Designing an antibody Fv against NblA

The target is NblA from Oscillatoriales, a small protein involved in degrading phycobilisomes, the light-harvesting complexes of cyanobacteria.

Target sequence: MEIQGDRLSTEQLVERILLSGEVSRIDREQLKLALLNDSITEKELVLIEQVLDRVRKGLLNIVDKNSI

Starting antibody Fv: VH: EVKLEESGGGLVQPGGSMKLSCVASGFAKIFIGTNWVRQSPEKGLEWVAEIRNGIIPTVTYYAESVKGRFTISSDKSKRSVYLQMNNLRAEDTGIYFCSLLLLGDEYWGQGTLVTVSS VL: QAVVTQESALTTSPGETVTLTCRSSTGPGISRRLLNWVQEKPDHLFTGLIGGTNNREPGVPARFSGSLIGDKAALTITGAQTDDEAIYFCALVVDNEVVFGGGTKLTVL

Structure prediction before any mutation:
Amino acid sequence: MEIQGDRLSTEQLVERILLSGEVSRIDREQLKLALLNDSITEKELVLIEQVLDRVRKGLLNIVDKNSI
Amino acid sequence: EVKLEESGGGLVQPGGSMKLSCVASGFAKIFIGTNWVRQSPEKGLEWVAEIRNGIIPTVTYYAESVKGRFTISSDKSKRSVYLQMNNLRAEDTGIYFCSLLLLGDEYWGQGTLVTVSS
Amino acid sequence: QAVVTQESALTTSPGETVTLTCRSSTGPGISRRLLNWVQEKPDHLFTGLIGGTNNREPGVPARFSGSLIGDKAALTITGAQTDDEAIYFCALVVDNEVVFGGGTKLTVL
Repeated sequence: MEIQGDRLSTEQLVERILLSGEVSRIDREQLKLALLNDSITEKELVLIEQVLDRVRKGLLNIVDKNSI
Repeated sequence: EVKLEESGGGLVQPGGSMKLSCVASGFAKIFIGTNWVRQSPEKGLEWVAEIRNGIIPTVTYYAESVKGRFTISSDKSKRSVYLQMNNLRAEDTGIYFCSLLLLGDEYWGQGTLVTVSS
Repeated sequence: QAVVTQESALTTSPGETVTLTCRSSTGPGISRRLLNWVQEKPDHLFTGLIGGTNNREPGVPARFSGSLIGDKAALTITGAQTDDEAIYFCALVVDNEVVFGGGTKLTVL
């Protein structure tokens, strides 16, 4: 997956999520698109897996900031 | 588009074994929060097992009713999750679904029927 | 272990607002991130509706909303439609298990 110049890379996005403790609707959409991309790297997969694991454990806050 | 497709169900006698498969199309090679859930008229919807693939080694969880008899596993490269069912009992009869919990979204397959009957 | 309780059946009419509830036996309140709502239509067609108590899944109509009301989780359908007739399950997702309620059969007449 390739991020355009004004979007966060997968690495930058995951870092921000882990630091903030929040996963927005846009974040979730971007992570899902990355997981659907056949060109995703193993490094990106490991980073995304950290977010998925923390969400499942209730250690990250899923927020719906981009609706309403 | 994420799609889940179960297979492997059928008729089996009590004490027998059966292996179910779930293929998740659309993902590169990752399965976190994949579950087996079964439905029967007597018990309704009943969670069976979960596999979580994370940074820490793969973790599995089982409903008490199936511990020691069922084993959930995965093959990330095949985008597949499996449920090995041993020592089957009549009460294990039902429609078995795989479901994937991904970032708060929940995806379900169509189900595969398992009938345990003599 | 947790027991999750739902109404067995509810009846509503097109255009009405109906609220389905879900109560867990474990502790006070239900975490917003740990309770999901799932719709079952014939034949055994399951669709996720609400994740984490109030997060509507993509593609789910806006008339569906999730909330907490006192010690219960609630699924509200504002302006029910005839094709909302279905069985609705809540699922309590905790660290080492998932516990489903018995399901609510919603009839829309």

The site is largely helical. Target residues L31, L35, L45, I48, V51, L52 and V55 form a hydrophobic surface, bordered by basic R25, R28, K32 and R56 and acidic E49 and D53. Numbering is sequential along each chain and follows no antibody scheme. Every structure and outcome here is computed, with no binding measured. Each step makes several replacements in the working design, meaning the best so far, and is judged against it.

Step 1. Say we put heavy-chain F31L and L103F and light-chain V93L into the binder. Is the prediction a gain, a loss, or no real change in binding? Result: A loss. In CDR-H3, heavy-chain F103 keeps the leucine's contacts with target R28, L31 and L52 and adds K32, I48 and V51. Heavy-chain position 31 makes no lasting contact either way, and light-chain position 93 still rests against target R56. However, light-chain V94 loses its backbone hydrogen bond to that arginine, which may outweigh the ring's wider reach. The starting design stays.

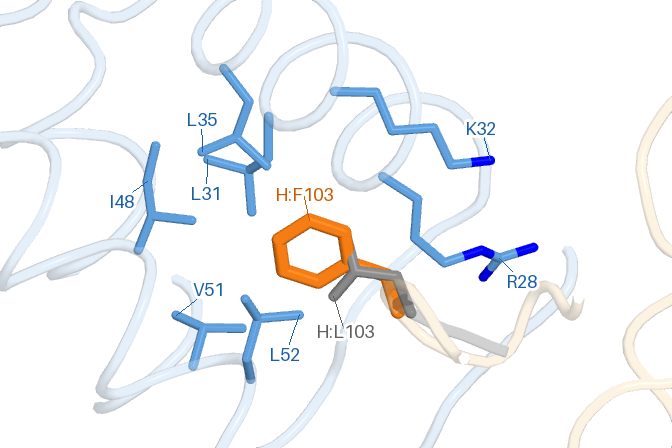
Heavy-chain L103F is shown with target R28, L31, K32 and L52, with the old side chain gray, the new one orange and target residues blue. Each close-up shows one of several predicted models, with close polar atoms joined by dashes; the text goes by what most predictions agree on, which may be fewer bonds.

Step 2. Does the variant with heavy-chain A28Y and L103F and light-chain N55S show enhanced predicted affinity? Result: Yes, enhanced. Heavy-chain F103 again spreads across the hydrophobic surface, now reaching target L35 too. In CDR-L2, light-chain S55 trades the asparagine's contact with target I62 for hydrogen bonds to R25 and R28. In CDR-H1, heavy-chain Y28 meets target D38, giving up a backbone hydrogen bond to L35. A ring among leucines and a hydroxyl beside arginines both make chemical sense, although their contributions cannot be separated. All three replacements carry forward.

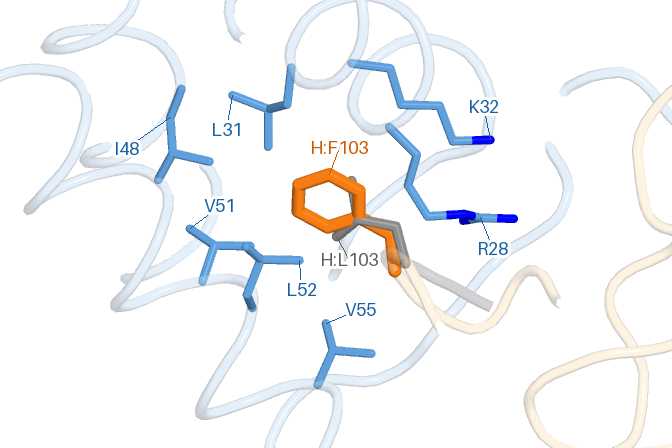
Heavy-chain L103F is shown with target R28, L31, K32, I48, V51, L52 and V55.

Step 3. What happens to modelled affinity when heavy-chain I55K and G104V are introduced? Result: It rises. In CDR-H2, heavy-chain I55 lies against target E42, L45 and V46, whereas lysine forms salt bridges with E49 and D53. In CDR-H3, heavy-chain G104 only grazes the target, whereas valine supplies a side chain that meets target R28 and I62. Charge pairing, fuller packing or both may account for the gain. Both replacements are kept.

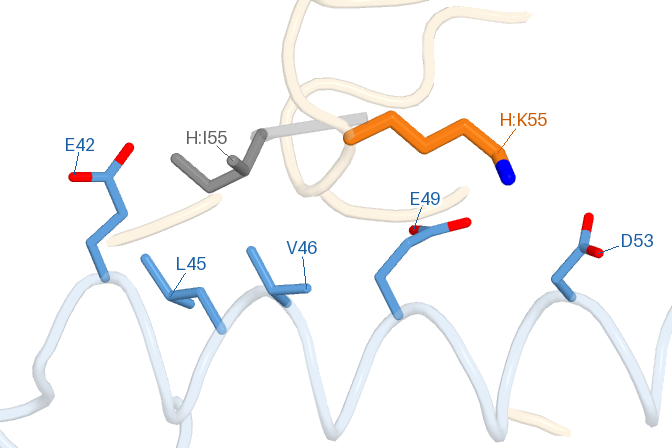
Heavy-chain I55K is shown with target E42, L45, V46, E49 and D53.

Step 4. Do heavy-chain K55V, I56Y and L102Y represent an improvement in predicted binding? Result: No, a regression. Heavy-chain V55 touches target E42, L45 and V46 but cannot keep the lysine's salt bridges, and heavy-chain R52 also loses its bridge to target E49. Heavy-chain Y56 keeps target V46 but drops E42, while heavy-chain Y102 adds target L35 to K32. The new packing apparently fails to repay the lost charge pairs, and the working design stands.

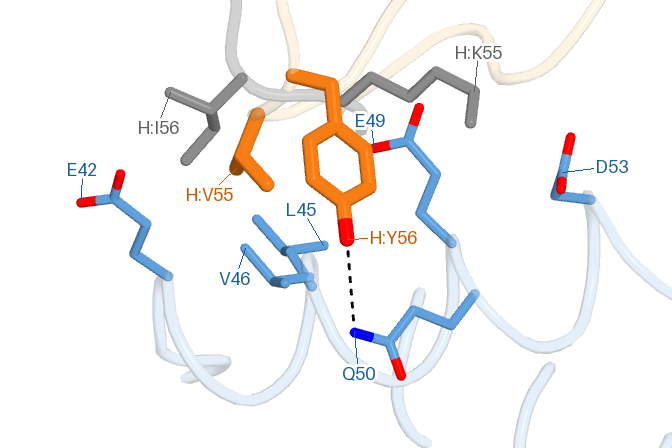
Heavy-chain K55V and I56Y are shown with target E42, L45, V46, E49 and D53.

Step 5. Is the binder expected to bind better with heavy-chain I32Q, I56T and F103L? Result: No, worse. Each replacement sheds packing. Heavy-chain Q32 loses target L35, heavy-chain T56 leaves target E42 and V46, and heavy-chain L103 no longer reaches target I48 and V51. Salt bridges to target E49 also disappear, so thinner hydrophobic coverage is only one plausible cause. Nothing is kept.

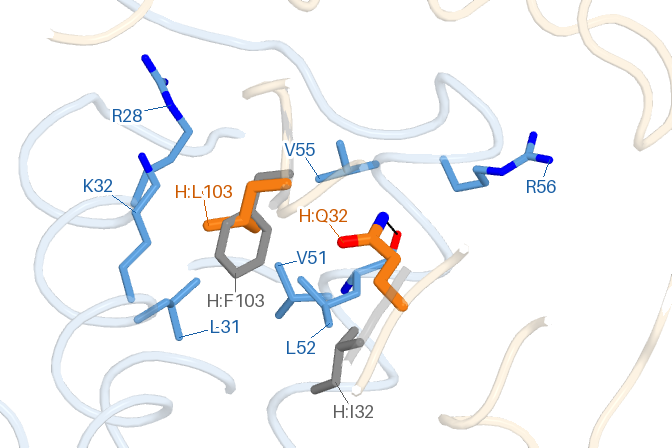
Heavy-chain F103L and I32Q are shown with target R28, L31, K32, V51 and L52.

Step 6. Say we introduce heavy-chain F31L, G33P and I56Y with light-chain V93L. Gain, loss, or no real change in computed binding? Result: A gain. Heavy-chain P33 rests against target R56, replacing the glycine's backbone hydrogen bond, and light-chain L93 firms up a faint contact with the same arginine. Heavy-chain L31 only brushes target E49, and heavy-chain Y56 loses the isoleucine's contacts. Meanwhile, heavy-chain I30 gains target L35 and E49 as heavy-chain I32 withdraws. Enclosing the arginine's long side chain may help. Only the proline is untried in earlier steps, but the background has changed, so it cannot take sole credit. All four replacements carry forward.

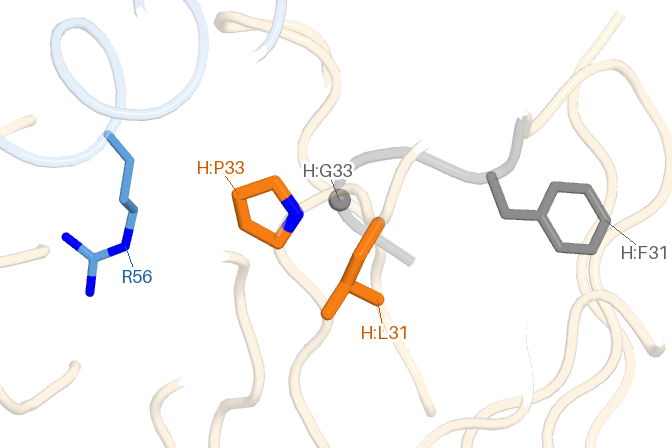
Heavy-chain G33P and F31L are shown with target R56.

Step 7. Does the variant with heavy-chain K29F and K55V show enhanced predicted affinity? Result: No, diminished. Heavy-chain K29 lies along target I40 and L45, while phenylalanine finds no steady partner. Heavy-chain K55 has no lasting contact by now, and valine there gains target V46. The likelier cost is in CDR-H1, where heavy-chain I30 also loses target L35, L45 and E49. Both replacements are dropped.

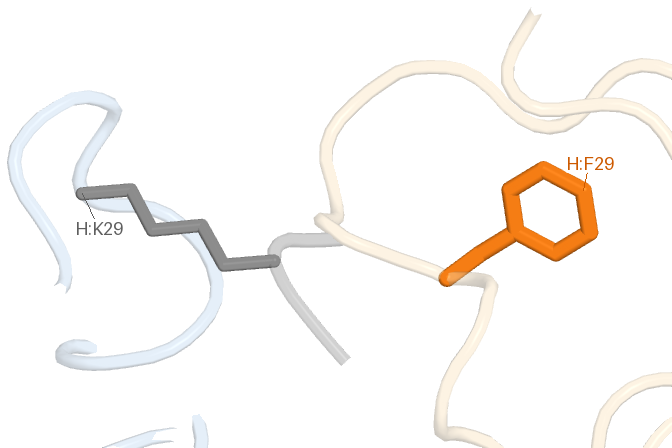
Heavy-chain K29F is shown with the old binder laid onto the new pose and no target residue near enough to draw.

Step 8. What happens to computed affinity with heavy-chain F27V and L101Y and light-chain R33F? Result: It falls sharply. Heavy-chain position 27 still only skims target L35 and L36, and light-chain F33 loses the arginine's faint touch on target K57 and G58. Heavy-chain Y101 meets target R56 more fully than leucine does, but hydrogen bonds vanish between light-chain V94 and target R56 and between heavy-chain N53 and target E49. The larger ring may disturb its neighbors, though the contacts hardly explain so large a fall. The working design stays.

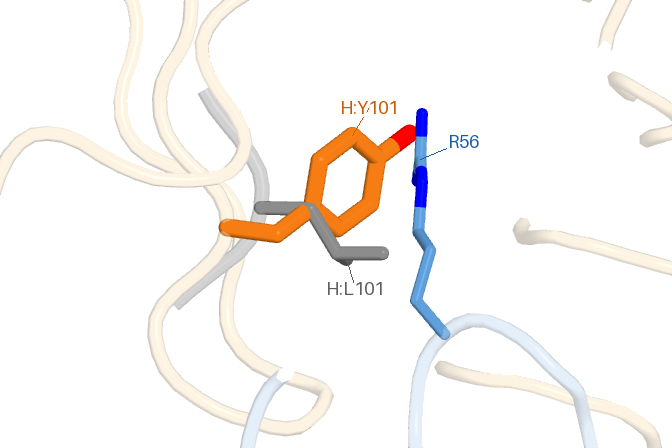
Heavy-chain L101Y is shown with target R56.

Step 9. Do heavy-chain I30S and L102Y improve modelled binding? Result: No, they set it back. Heavy-chain L102 touches only target K32, whereas tyrosine also reaches R28, L35 and L52 and hydrogen-bonds to the target backbone. Small, polar heavy-chain S30, however, gives up the isoleucine's packing with target L35, L45, E49 and L52, and heavy-chain K29 and P33 disengage too. The CDR-H1 losses may outweigh the additions. Neither replacement is kept.

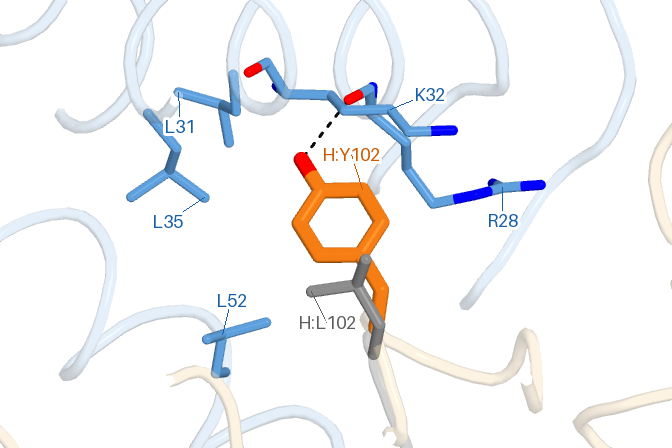
Heavy-chain L102Y is shown with target R28, L31, K32, L35 and L52.

Step 10. Is the binder predicted to bind better with heavy-chain L102Y and light-chain N54S? Result: No, far worse. The tyrosine again hydrogen-bonds to the backbone of target R28 and K32, while light-chain position 54 swaps a marginal contact with target I62 for one with D64. Heavy-chain P33 loses target R56, and heavy-chain F103 loses target K32 while gaining V23 and I62. The tyrosine may win its contacts by displacing its neighbors. The variant is set aside.

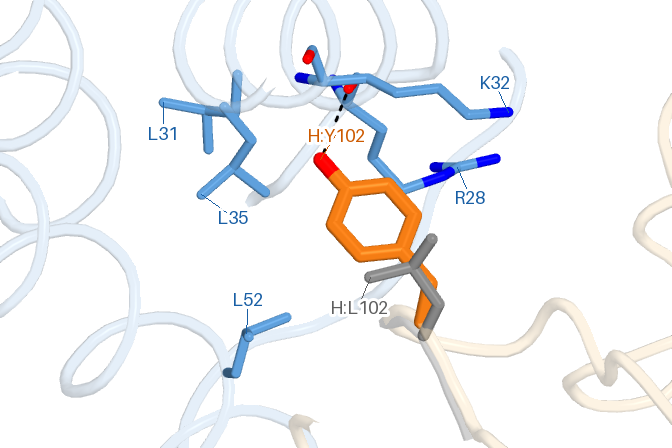
Heavy-chain L102Y is shown beside target R28, L31, K32, L35 and L52.

Step 11. Say we make heavy-chain I30F and L102D. Gain, loss, or no real change in predicted binding? Result: No real change. Heavy-chain F30 retains target L45, E49 and L52 but not L35. Heavy-chain D102 stays against target K32 and adds a salt bridge to it. Lost contacts at heavy-chain K29 and N53 may offset that pairing. The working design is unchanged.

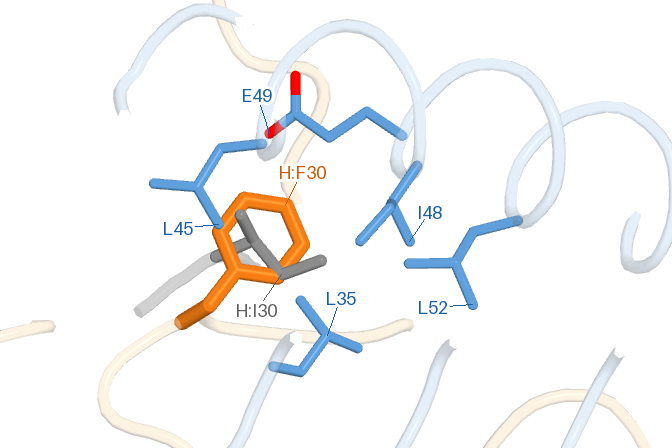
Heavy-chain I30F is shown with target L35, L45, I48, E49 and L52.

Step 12. Does the variant with heavy-chain F27D and L102W show enhanced computed affinity? Result: No, diminished. Heavy-chain position 27 remains peripheral. Heavy-chain W102 extends beyond target K32 to L31, L35 and L52 and hydrogen-bonds to the R28 backbone. Yet the binder shifts, and heavy-chain K29 and I30 both lose target L45. As with tyrosine, a large ring here seems to compete with existing contacts. Neither replacement carries forward.

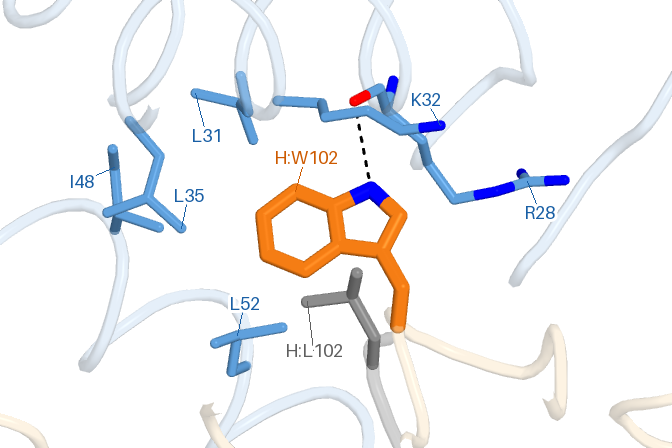
Heavy-chain L102W is shown with target R28, L31, K32, L35, I48 and L52.

Step 13. What happens to predicted affinity with heavy-chain F27Q and L102A and light-chain R32N and R56K? Result: It falls steeply. Heavy-chain A102 no longer reaches target K32, and light-chain K56 lacks the arginine's backbone hydrogen bond to target R25. Heavy-chain Q27 stays marginal, while light-chain N32 turns a faint contact into a hydrogen bond to the backbone of target G58. The binder moves and CDR-H1 loses packing, which probably costs more than that bond returns. All four are discarded.

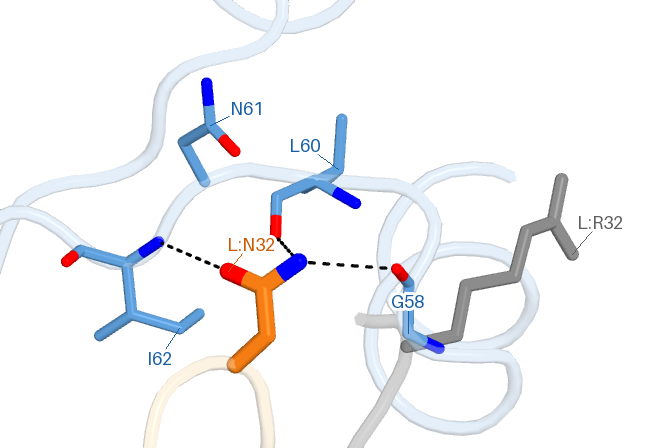
Light-chain R32N is shown with target G58, L60, N61 and I62, with the old binder laid onto the new pose.

Step 14. Do heavy-chain K29F and F103L and light-chain S55N represent an improvement in modelled binding? Result: No, a large regression. Heavy-chain F29 again leaves target I40 and L45, and heavy-chain L103 gives up target K32, V51 and V55. Light-chain N55 returns to target I62, abandoning the serine's hydrogen bonds to R25, R28 and D64. The binder also shifts. Weakening several parts of the interface together plausibly explains the size of the loss. The working design stands.

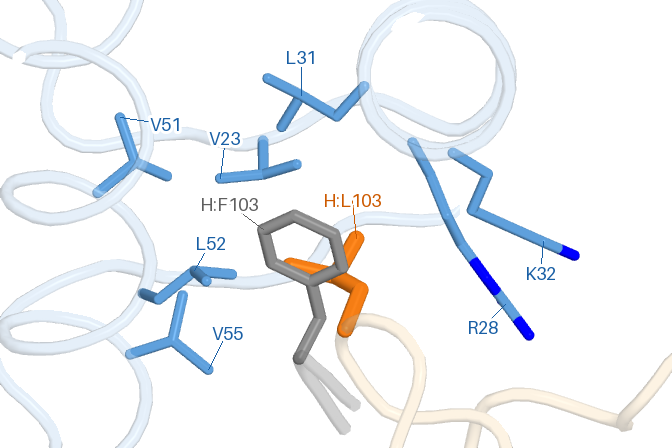
Heavy-chain F103L is shown with target R28, L31, K32, V51, L52 and V55.

Step 15. Is binding expected to be better with heavy-chain E50M and R52N and light-chain G52D? Result: No, much worse. Heavy-chain N52 removes a positive charge near target R56 and hydrogen-bonds to E49. Light-chain D52 forms salt bridges with target R25 and R28, where glycine only grazes I62. But uncharged heavy-chain M50 loses the salt bridge to target R56, and the binder repositions at the expense of CDR-H1 packing. That bridge may help set the pose, although it is not tested alone. Nothing is kept.

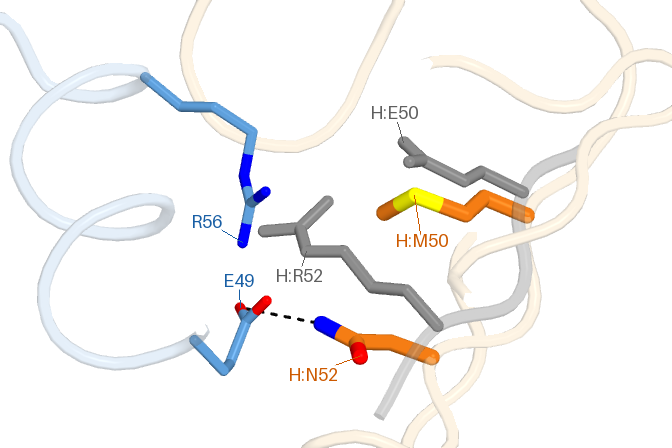
Heavy-chain R52N and E50M are shown with target E49 and R56, with the old binder laid onto the new pose.

Step 16. Say we introduce heavy-chain K29V and F103R with light-chain R56K and D95Q. Gain, loss, or no real change in predicted binding? Result: A large loss. Heavy-chain R103 leaves the patch around target L31, V51 and L52 and hydrogen-bonds to the backbone of V55 and R56, consistent with the cost of burying a charge. The other new side chains make no steady contact, and heavy-chain I30 loses packing as the binder moves. The variant is dropped.

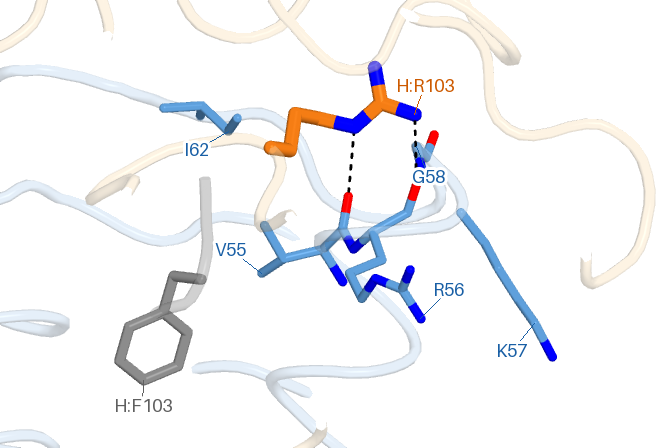
Heavy-chain F103R is shown with target V55, R56 and I62, with the old binder laid onto the new pose.

Step 17. Does the variant with light-chain R32W and D95E show enhanced modelled affinity? Result: No, diminished. The original residues, in CDR-L1 and CDR-L3, only brush the stretch from target R56 to L59, and neither new residue holds a contact. Such small changes do not clearly explain the loss. The working design stays.

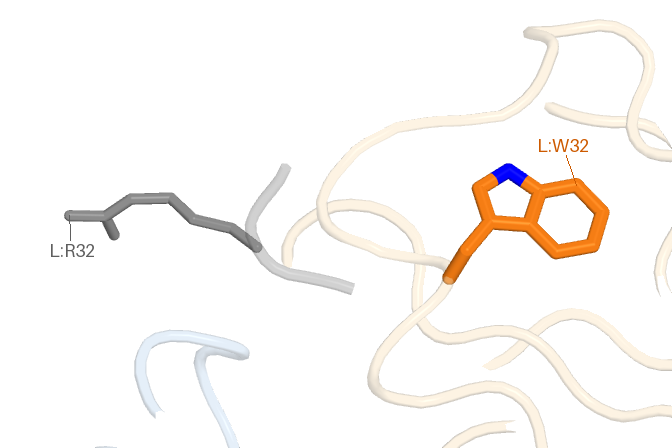
Light-chain R32W is shown with the old binder laid onto the new pose and no target residue near enough to draw.

Step 18. What happens to predicted affinity with light-chain R33N and N54T? Result: It holds about steady. Faint contacts with target K57, G58 and I62 disappear, suggesting that they contribute little. Heavy-chain P33 also loses target R56, so that contact appears dispensable here. Neither replacement is adopted.

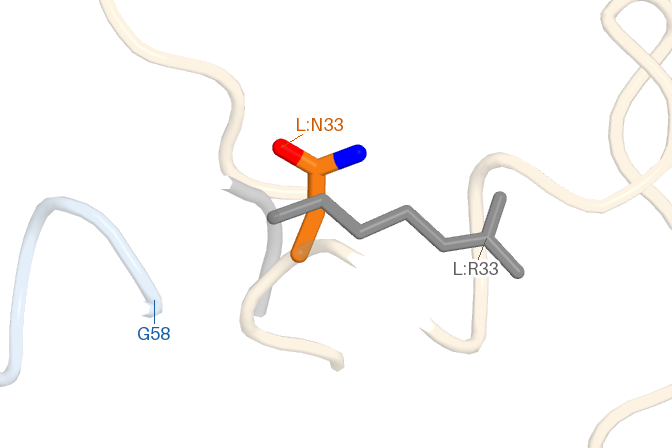
Light-chain R33N is shown with target G58.

The best design overall comes from step 6 and is predicted to bind far better than the start. It carries heavy-chain A28Y, F31L, G33P, I55K, I56Y, L103F and G104V, with light-chain N55S and V93L.

Final sequence: VH: EVKLEESGGGLVQPGGSMKLSCVASGFYKILIPTNWVRQSPEKGLEWVAEIRNGKYPTVTYYAESVKGRFTISSDKSKRSVYLQMNNLRAEDTGIYFCSLLLFVDEYWGQGTLVTVSS VL: QAVVTQESALTTSPGETVTLTCRSSTGPGISRRLLNWVQEKPDHLFTGLIGGTNSREPGVPARFSGSLIGDKAALTITGAQTDDEAIYFCALLVDNEVVFGGGTKLTVL

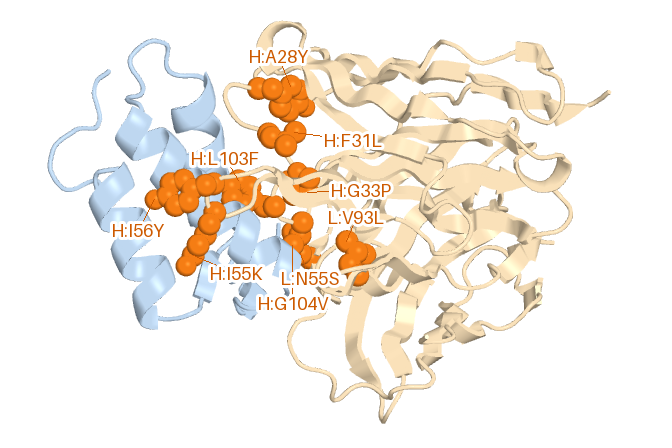
The whole final complex is shown with the target pale blue, the binder pale orange and side chains that differ from the start as orange spheres.

The predictions favor a binder that covers the target's hydrophobic surface and pairs with its charged border, although grouped replacements make each preference an inference. At the center, they favor phenylalanine at heavy-chain 103 against target L31, V51, L52 and V55, with valine at heavy-chain 104 against target R28 and I62. In CDR-H1, they favor a sizeable hydrophobic residue at heavy-chain 30 over target L45 and L52, and the long lysine at heavy-chain 29 along target I40 and L45.

At the border, the favored designs give target R56 an acidic partner in heavy-chain E50, nonpolar neighbors in heavy-chain P33 and light-chain L93, and a backbone hydrogen bond from light-chain V94. The small hydroxyl side chain of light-chain S55 serves target R25, R28 and D64, and heavy-chain N53 hydrogen-bonds to target E49. Target K32 pairs with heavy-chain D105 and rests against a medium-sized residue at heavy-chain 102, leucine or possibly aspartate.

The predictions disfavor variants with large rings or alanine at heavy-chain 102, leucine or arginine at heavy-chain 103, serine at heavy-chain 30, phenylalanine or valine at heavy-chain 29, or loss of the acid at heavy-chain 50. Every variant that shifts the binder's pose is predicted to bind worse, even when it gains attractive new contacts.